Changes to a minibinder against a Citrus pectinesterase inhibitor domain-containing protein

The binder covers a mostly helical surface of its target, a pectinesterase inhibitor domain-containing protein from Citrus. Aromatic and aliphatic side chains lie there beside glycines, which leave the backbone exposed, and among charged lysines, arginines and glutamates. The binder is a helical miniprotein of 64 residues that meets this surface with its second and third helices and the loop between them. Every structure and every effect on binding described here comes from computation, not experiment.

Target sequence: MSSVALLFVPLLLQSSISCSASASVSKIKTRLIKETCKHTEYYNLCVASLESDPRSLNADVKELAIILVELLQAKANETLWHVGDLFKKVSDPALYRFYGTCIEEYRAIVERQIPEAIDALQSGDYMVSKKDAEAAAAHADSCEEQFAGETQPFSDQNKAVHGLSLVTSSILGILG

Starting binder sequence: DELKKKIEELAKKVEEQLKKKAEKGDGDDARKRVERFPAFLLKDDDDDDELIIKMLSYMLWRLQ

Predicted complex (target, then binder):
Amino acid sequence: MSSVALLFVPLLLQSSISCSASASVSKIKTRLIKETCKHTEYYNLCVASLESDPRSLNADVKELAIILVELLQAKANETLWHVGDLFKKVSDPALYRFYGTCIEEYRAIVERQIPEAIDALQSGDYMVSKKDAEAAAAHADSCEEQFAGETQPFSDQNKAVHGLSLVTSSILGILG
Amino acid sequence: DELKKKIEELAKKVEEQLKKKAEKGDGDDARKRVERFPAFLLKDDDDDDELIIKMLSYMLWRLQ
């Protein structure tokens, strides 16, 4: 009976085995993300952020920390440009101080904390990078405090930067 | 024209505050803040006199 049938059976088995092994590896790597995020105060944010980045599926804890610093950098930069646009549009002189202060706070994150955290991470200096992440959270909080009223126009962005900063700090604490 | 007069008034007040800060030893930090803040906002856009007034008003408040 035909040699062709014998060739197809091994290929089909190999496909099934590869698919099964790939699903098992993905489940194991999802467990690492979830186990790592249990060390953070913002578990759901941690898991959602890391699972949104395909690099996290193959990452160890140090690589997860690097991914989080990069996500924090992106969010802080988006927020900085958004506050800049709000400052350009504001007509109420009472609000100049609030947006101006927030611009300076977010420039500290983008231009000082993040670059120092990246350099420290690359050098294995996890305590320095952890302090940088905590300083980033403090800068976001200082901006949020400028708007003691109900209608803060970018409070969700401040909360996201705050949460990502503390998630990052907690994971860097695992490493250091 | 009216906006440019206000810009000149605010710039003079900012400069007065910078001189006060220099006398107290805080001048380096104050001058860096005044120089860096406009550089972020004034990239590619035209001279927007209203934006310049906002920046000077913020910087004057910050220095006081």
């Amino acid at each position: 009976m035909s040699s062709v049938a014998l060739l197809f059976v091994p290929l089909l088995l190999q496909s099934s085995i590869s698919c099964s092994a790939s699903a098992s590896v993905s489940k194991i790597k999802t467990r690492l993300i979830k186990e790592t995020c249990k060390h953070t105060e913002y578990y759901n944010l941690c898991v959602a952020s890391l699972e949104s980045d395909p690099r996290s599926l193959n990452a160890d804890v140090k690589e997860l920390a690097i991914i989080l610093v990069e996500l924090l950098q992106a969010k802080a930069n988006e927020t900085l440009w958004h506050v800049g646009d709000l400052f350009k549009k504001v007509s109420d002189p009472a609000l100049y101080r609030f947006y101006g202060t927030c611009i300076e706070e977010y420039r500290a994150i983008v231009e000082r904390q993040i670059p120092e955290a990246i350099d420290a991470l690359q050098s294995g200096d996890y305590m320095v990078s952890k302090k940088d992440a905590e300083a980033a959270a403090a800068h976001a909080d200082s901006c949020e405090e400028q708007f003691a009223g109900e209608t803060q126009p970018f409070s969700d962005q401040n909360k996201a930067v705050h949460g990502l900063s503390l998630v990052t700090s907690s994971i860097l604490g695992i490493l250091g | 024209d009216e906006l440019k007069k206000k810009i000149e008034e605010l710039a003079k007040k900012v400069e007065e505050q910078l001189k006060k800060k220099a006398e107290k030893g805080d001048g380096d930090d104050a001058r860096k803040r005044v120089e860096r803040f406009p550089a972020f906002l004034l990239k590619d856009d035209d001279d927007d006199d209203e934006l310049i007034i906002k920046m000077l008003s913020y910087m004057l408040w910050r220095l006081q």

Each step alters the incumbent, the best design so far. All changes are in the binder, and all residues numbered 80 or higher belong to the target.

1. Leu51Met changes a leucine in the binder's third helix that rests against target Phe87 and Lys88. Predicted affinity decreases, and the starting design remains the incumbent. Methionine reaches the same residues, but neighbouring binder Met55 loses its contact with Phe87. The longer, more flexible chain may disturb how the two positions share that ring.

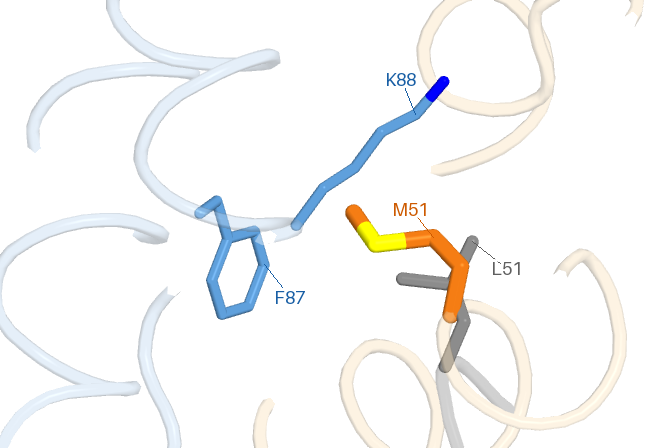
Leu51Met beside target Phe87 and Lys88, with the old side chain in gray, the new one in orange and target residues in blue. Throughout, dashed lines are the polar contacts of just the one model drawn; the discussion ignores those that don't recur across predictions.

2. Leu51Phe puts an aromatic ring in place of the same leucine, against target Phe87 and Lys88. The variant is a far poorer predicted binder and is dropped. The model cannot place it reliably on the target, so there are no new contacts to read. Together with step 1, this suggests that the site suits leucine's compact, branched shape and that hydrophobicity alone is not enough.

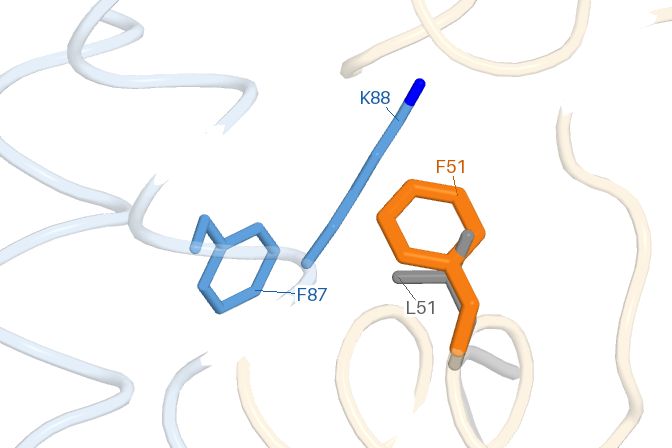
Leu51Phe with target Phe87 and Lys88.

3. Arg33His + Leu41Tyr alters the second helix, where Arg33 forms a salt bridge with target Glu104 and Leu41 lies against Gly84, Phe87, Lys88 and Ile103. Predicted binding is reduced, and neither change is kept. His33 hydrogen-bonds to Glu104, Tyr41 retains leucine's partners and adds a hydrogen bond to the Gly84 backbone, and binder Phe37 loses touch with Glu104. The lost charge pair may outweigh the new bonds, though either change could be responsible.

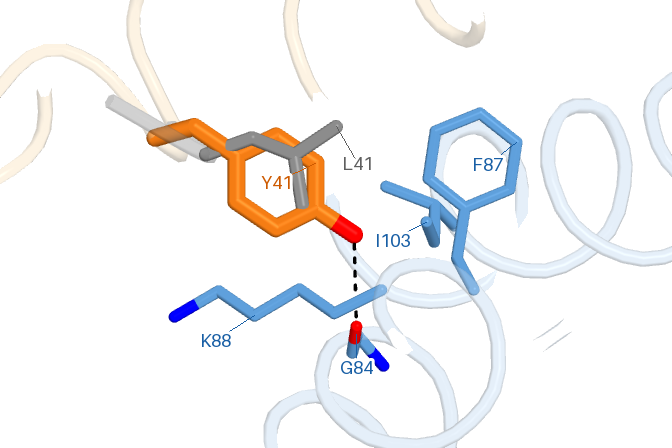
Leu41Tyr among target Gly84, Phe87, Lys88 and Ile103.

4. Phe37His replaces a second-helix ring that sits on target Phe87, Gly100, Ile103 and Glu104. By the model, this design is much less likely to bind, so Phe37 stays. No dependable bound structure emerges. Histidine is smaller and more polar, and probably a poor cover for the nonpolar surface around Gly100.

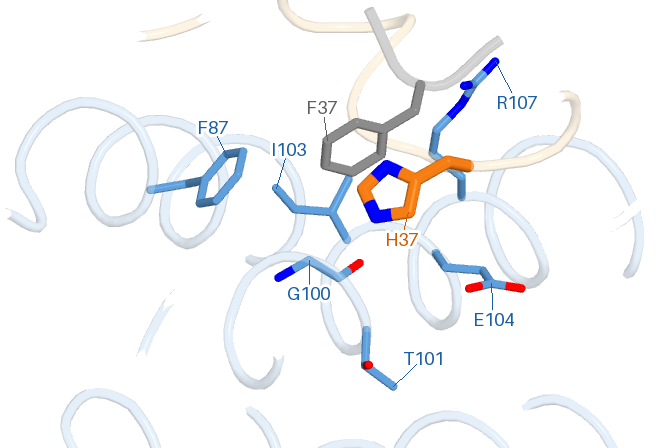
Phe37His with target Phe87, Gly100, Ile103 and Glu104.

5. Ser57Asp changes a third-helix serine that touches target Tyr96. Predicted affinity increases, and this design becomes the incumbent. Asp57 still lies against Tyr96, now hydrogen-bonds to it, and forms a salt bridge with target Arg97. Binder Tyr58 also gains a hydrogen bond to the Gly100 backbone. The likely benefit is that one carboxylate can serve both a hydrogen-bond donor and the positive charge next to it.

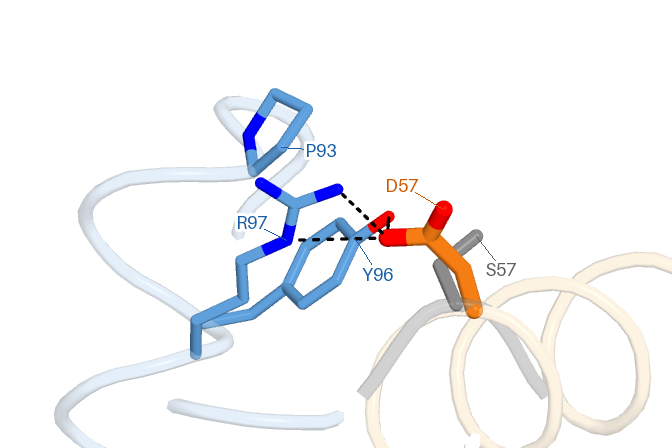
Ser57Asp near target Pro93, Tyr96 and Arg97.

6. Phe40Tyr + Lys54Arg + Met55Ile spans both contacting helices. Phe40, in the second, touches target Leu80, Trp81, Ile103 and Arg107. In the third, Met55 touches Phe87, while Lys54 lies along Phe87 and Tyr96 and hydrogen-bonds to the backbone of Phe87, Lys88 and Val90. The result is a poorer predicted binder, and the incumbent stands. Arg54 and Ile55 preserve the old contacts, whereas Tyr40 trades packing on Trp81 for hydrogen bonds to the Leu80 and Trp81 backbone. That trade is a plausible cost, but this step does not isolate it.

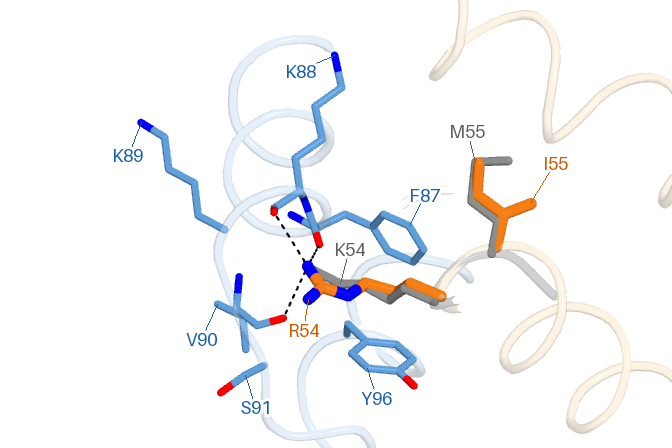
Lys54Arg and Met55Ile with target Phe87, Lys88, Val90 and Tyr96.

7. Phe40Arg + Arg62Gln replaces the ring on target Leu80, Trp81, Ile103 and Arg107, along with a third-helix arginine paired with Glu104. Predicted affinity decreases, and both changes are discarded. Arg40 gives up the ring's packing and finds a salt bridge with target Glu111, but sits near the equally positive Arg107. Gln62 hydrogen-bonds to Thr101 and loses the Glu104 pairing. Lost packing and less favorable charges may both contribute.

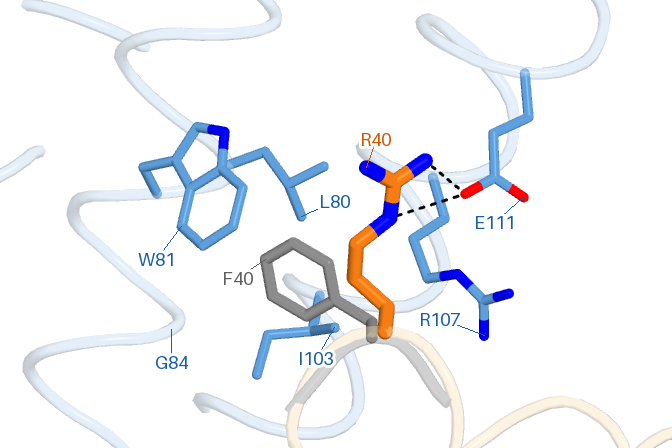
Phe40Arg with target Leu80, Trp81, Ile103, Arg107 and Glu111.

8. Tyr58Leu changes a third-helix tyrosine that spreads over target Phe87, Arg97, Gly100, Thr101 and Glu104, hydrogen-bonding to Glu104 and to the backbone of Gly100 and Thr101. Predicted binding is sharply reduced, so Tyr58 is retained. Leucine reaches only Arg97 and Gly100, and binder Phe37 slips off Gly100 and Ile103. Tyrosine's ring and hydroxyl appear to secure their own site and help seat the second helix as well.

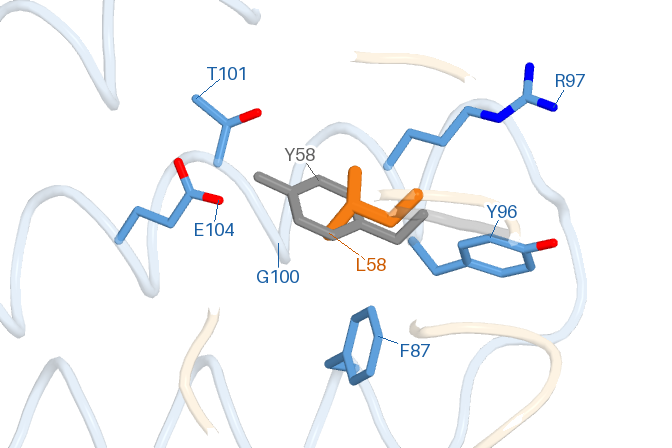
Tyr58Leu against target Phe87, Arg97, Gly100, Thr101 and Glu104.

9. Arg36Asp + Phe40Leu + Tyr58Gln changes a second-helix arginine with a backbone hydrogen bond to target Arg107, the ring beside Leu80 and Trp81, and the tyrosine over Gly100 and Thr101. The model finds this variant far less likely to bind, and it is set aside. Its placement on the target is too uncertain to interpret. Removing two aromatic side chains probably costs much of the packing, in line with step 8, but the share of each change is unknown.

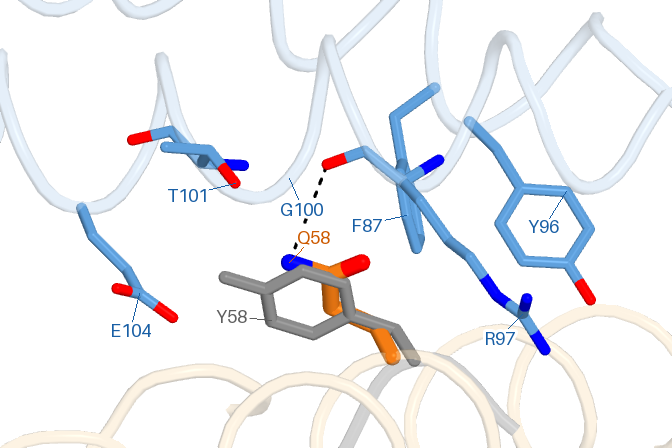
Tyr58Gln with target Phe87, Arg97, Gly100, Thr101 and Glu104.

10. Met55Lys puts a charged side chain where methionine leans on target Phe87. Predicted affinity decreases, leaving the incumbent in place. Lys55 only grazes the ring, binder Arg33 loses its salt bridge with Glu104, and binder Leu41 loses a backbone hydrogen bond to Lys88. Lysine's charged tip likely prefers water to this nonpolar spot.

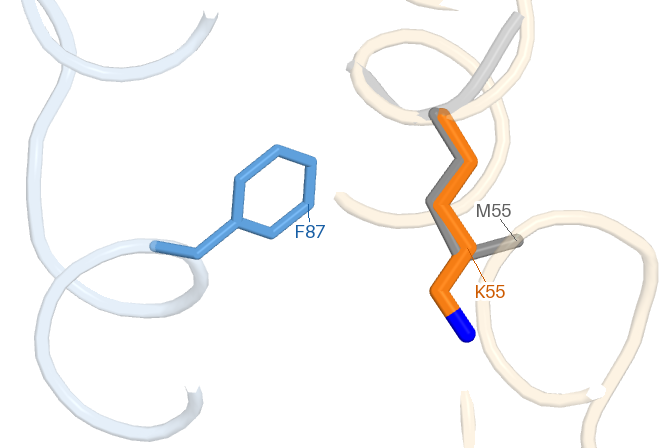
Met55Lys beside target Phe87.

11. Arg33Gln + Phe37Tyr alters the arginine paired with target Glu104 and the ring on Phe87, Gly100, Ile103 and Glu104. This is a much poorer predicted binder and is not carried forward. Gln33 hardly reaches Glu104, and Tyr37 keeps Ile103 and Glu104 but leaves Phe87 and Gly100. There may be no room for the added hydroxyl, although the simultaneous loss of the salt bridge clouds that reading.

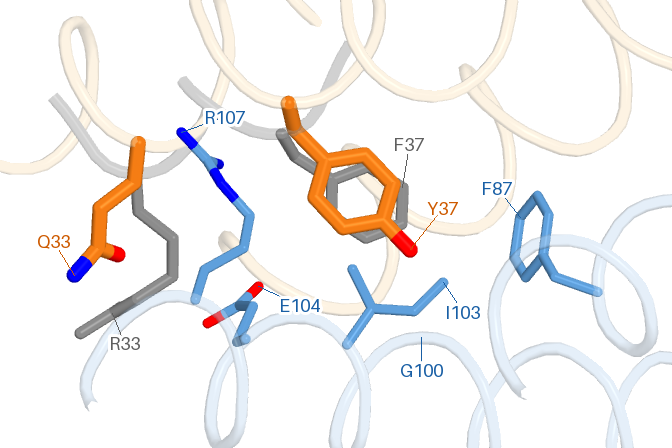
Phe37Tyr and Arg33Gln with target Phe87, Gly100, Ile103 and Glu104.

12. Phe40Tyr, now alone, adds a hydroxyl to the ring that touches target Leu80, Trp81, Ile103 and Arg107. Predicted affinity decreases steeply, and Phe40 stays. The model gives no trustworthy complex. A polar tip seems to fit this site badly, yet the same change accompanies a milder loss in step 6, a difference the contacts do not explain.

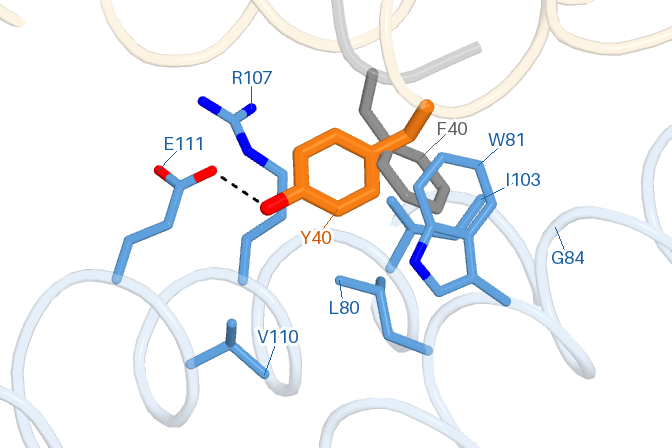
Phe40Tyr among target Leu80, Trp81, Gly84, Ile103 and Arg107.

13. Phe40Leu + Asp57Asn shrinks that same side chain and neutralizes the aspartate bonded to target Tyr96 and Arg97. Predicted binding is reduced, and the incumbent holds. Leu40 touches Leu80 and Trp81 but misses Ile103 and Arg107. Asn57 merely brushes Tyr96, with neither the hydrogen bond nor the salt bridge. Shorter reach at position 40 and lost charge at position 57 are both plausible causes.

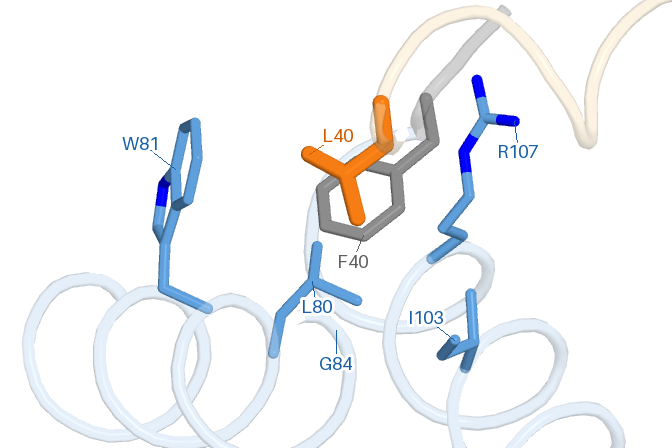
Phe40Leu with target Leu80, Trp81, Ile103 and Arg107.

14. Asp45Gly + Met55Ile changes a loop aspartate with no lasting target contact and the methionine on target Phe87. Predicted binding is improved, and both changes join Asp57 in the incumbent. Gly45 likewise has no lasting contact, Ile55 stays on Phe87, and binder Lys43 in the loop settles against Trp81. Glycine may ease the loop's turn, or isoleucine may present a firmer surface to Phe87. Neither is tested alone, and Met55Ile also appears in the unsuccessful step 6.

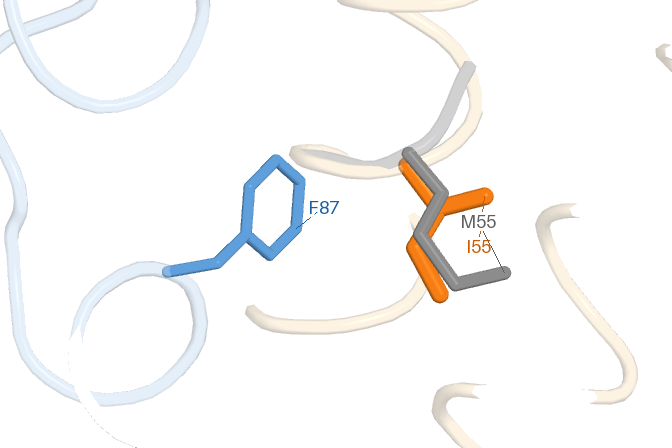
Met55Ile beside target Phe87.

15. Phe37Gln puts a polar amide in place of the ring on target Phe87, Gly100, Ile103 and Glu104. A large decrease in predicted affinity follows, and the change is rejected. Gln37 loses all that packing and makes only a backbone hydrogen bond to Arg107. Binder Pro38 moves onto Phe87 and Ile103 while Arg33 parts from Glu104, suggesting that the second helix shifts without the phenyl ring to seat it.

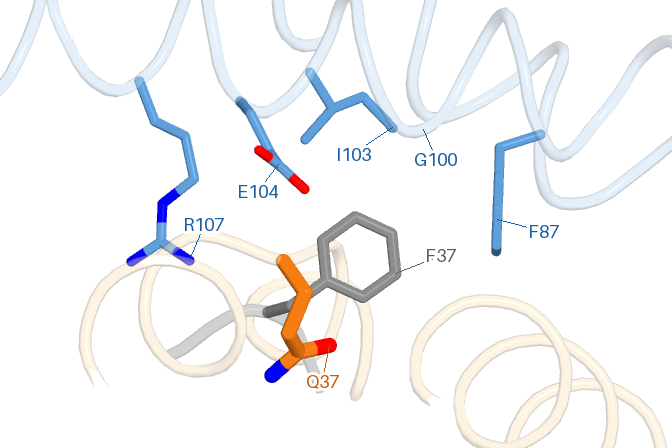
Phe37Gln with target Phe87, Gly100, Ile103, Glu104 and Arg107.

16. Asp28Glu + Arg36Lys alters the second helix, where Asp28 has no persistent target contact and Arg36 makes a backbone hydrogen bond to target Arg107. Predicted binding is essentially unchanged, so the incumbent is kept. Glu28 finds no stable partner and Lys36 preserves the backbone bond, though binder Lys43 leaves Trp81. Both changes conserve charge, and a backbone bond need not depend on the side chain, which may explain the tolerance.

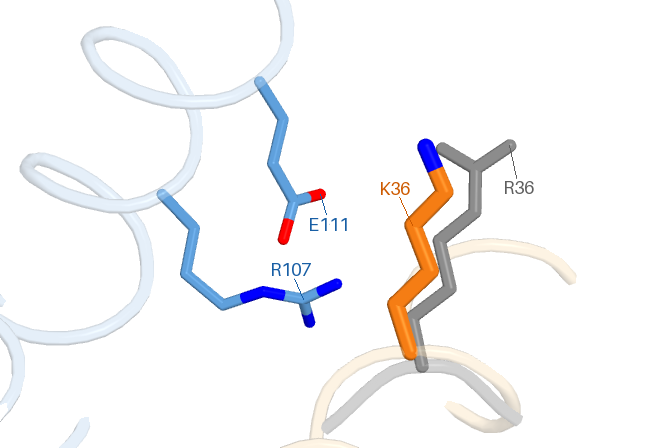
Arg36Lys near target Arg107 and Glu111.

17. Gln17Leu + Arg36Lys + Pro38Phe changes the arginine bonded to target Arg107 and two residues without regular target contact, Gln17 in the first helix and Pro38 in the second. The variant is a better predicted binder and becomes the incumbent. Lys36 now lies against Arg107 despite their like charges, and binder Phe40 gains contact with Gly84. Leu17 and Phe38 still make no regular contact, so the interface explains little. Replacing proline may steady the helix, and the new hydrophobic side chains may strengthen the binder's fold, but no single change can be credited.

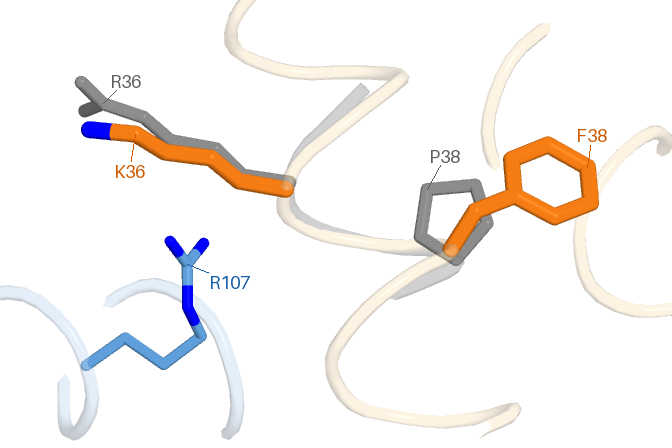
Arg36Lys and Pro38Phe with target Arg107.

18. Phe37Val + Lys54Leu replaces the ring on target Phe87, Gly100, Ile103 and Glu104, and the lysine bonded to the backbone of Phe87, Lys88 and Val90. Predicted binding is greatly reduced, and neither change is kept. Val37 touches only Glu104, while Leu54 stays against Phe87 and Tyr96 without the hydrogen bonds. Valine is probably too short to fill the site, and leucine's side chain has no donor to offer backbone carbonyls. Either defect could account for the loss.

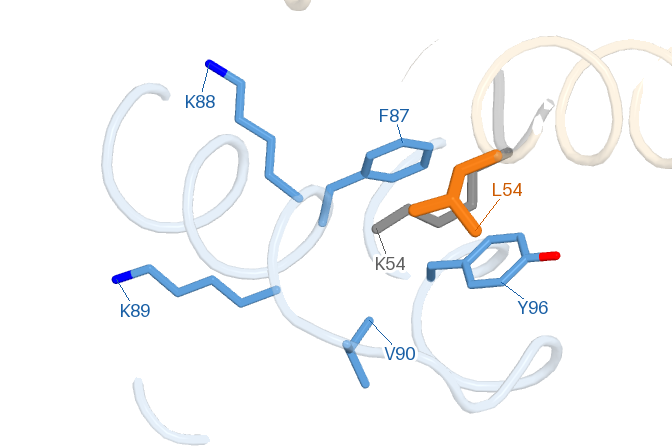
Lys54Leu with target Phe87, Lys88, Val90 and Tyr96.

The best design overall is the incumbent from step 17, which carries Gln17Leu + Arg36Lys + Pro38Phe + Asp45Gly + Met55Ile + Ser57Asp. It is a far better predicted binder than the starting design, and its interface is modelled with confidence.

Final binder sequence: DELKKKIEELAKKVEELLKKKAEKGDGDDARKRVEKFFAFLLKDGDDDDELIIKILDYMLWRLQ

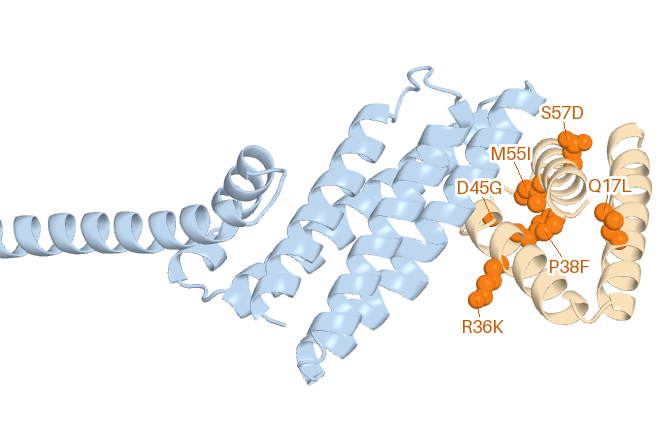
The whole final complex, with the target in pale blue, the binder in pale orange and side chains that differ from the start as orange spheres.

Against this target, the predictions favor an interface built on three aromatic binder residues. Phe37 covers target Phe87, Gly100 and Ile103, Phe40 spans from Leu80 and Trp81 to Ile103 and Arg107, and Tyr58 combines packing with hydrogen bonds around Gly100, Thr101 and Glu104. Every variant that replaces one of them fares worse, even with tyrosine for phenylalanine, although many of those variants carry other changes too. Around target Phe87, the favored design uses aliphatic side chains: Leu41, Leu51 and Ile55.

Among polar contacts, the clearest predicted gain comes from a carboxylate at binder position 57, facing target Tyr96 and Arg97. The favored design also keeps a long hydrogen-bond donor at position 54 for the backbone of Phe87, Lys88 and Val90, and arginines at positions 33 and 62 opposite Glu104. Changes outside the contact surface, such as a loop glycine or the replacement of a helical proline, may help but are tested only in combination. The predictions argue against smaller or more polar side chains at the aromatic positions, methionine or phenylalanine at position 51, and lysine at position 55.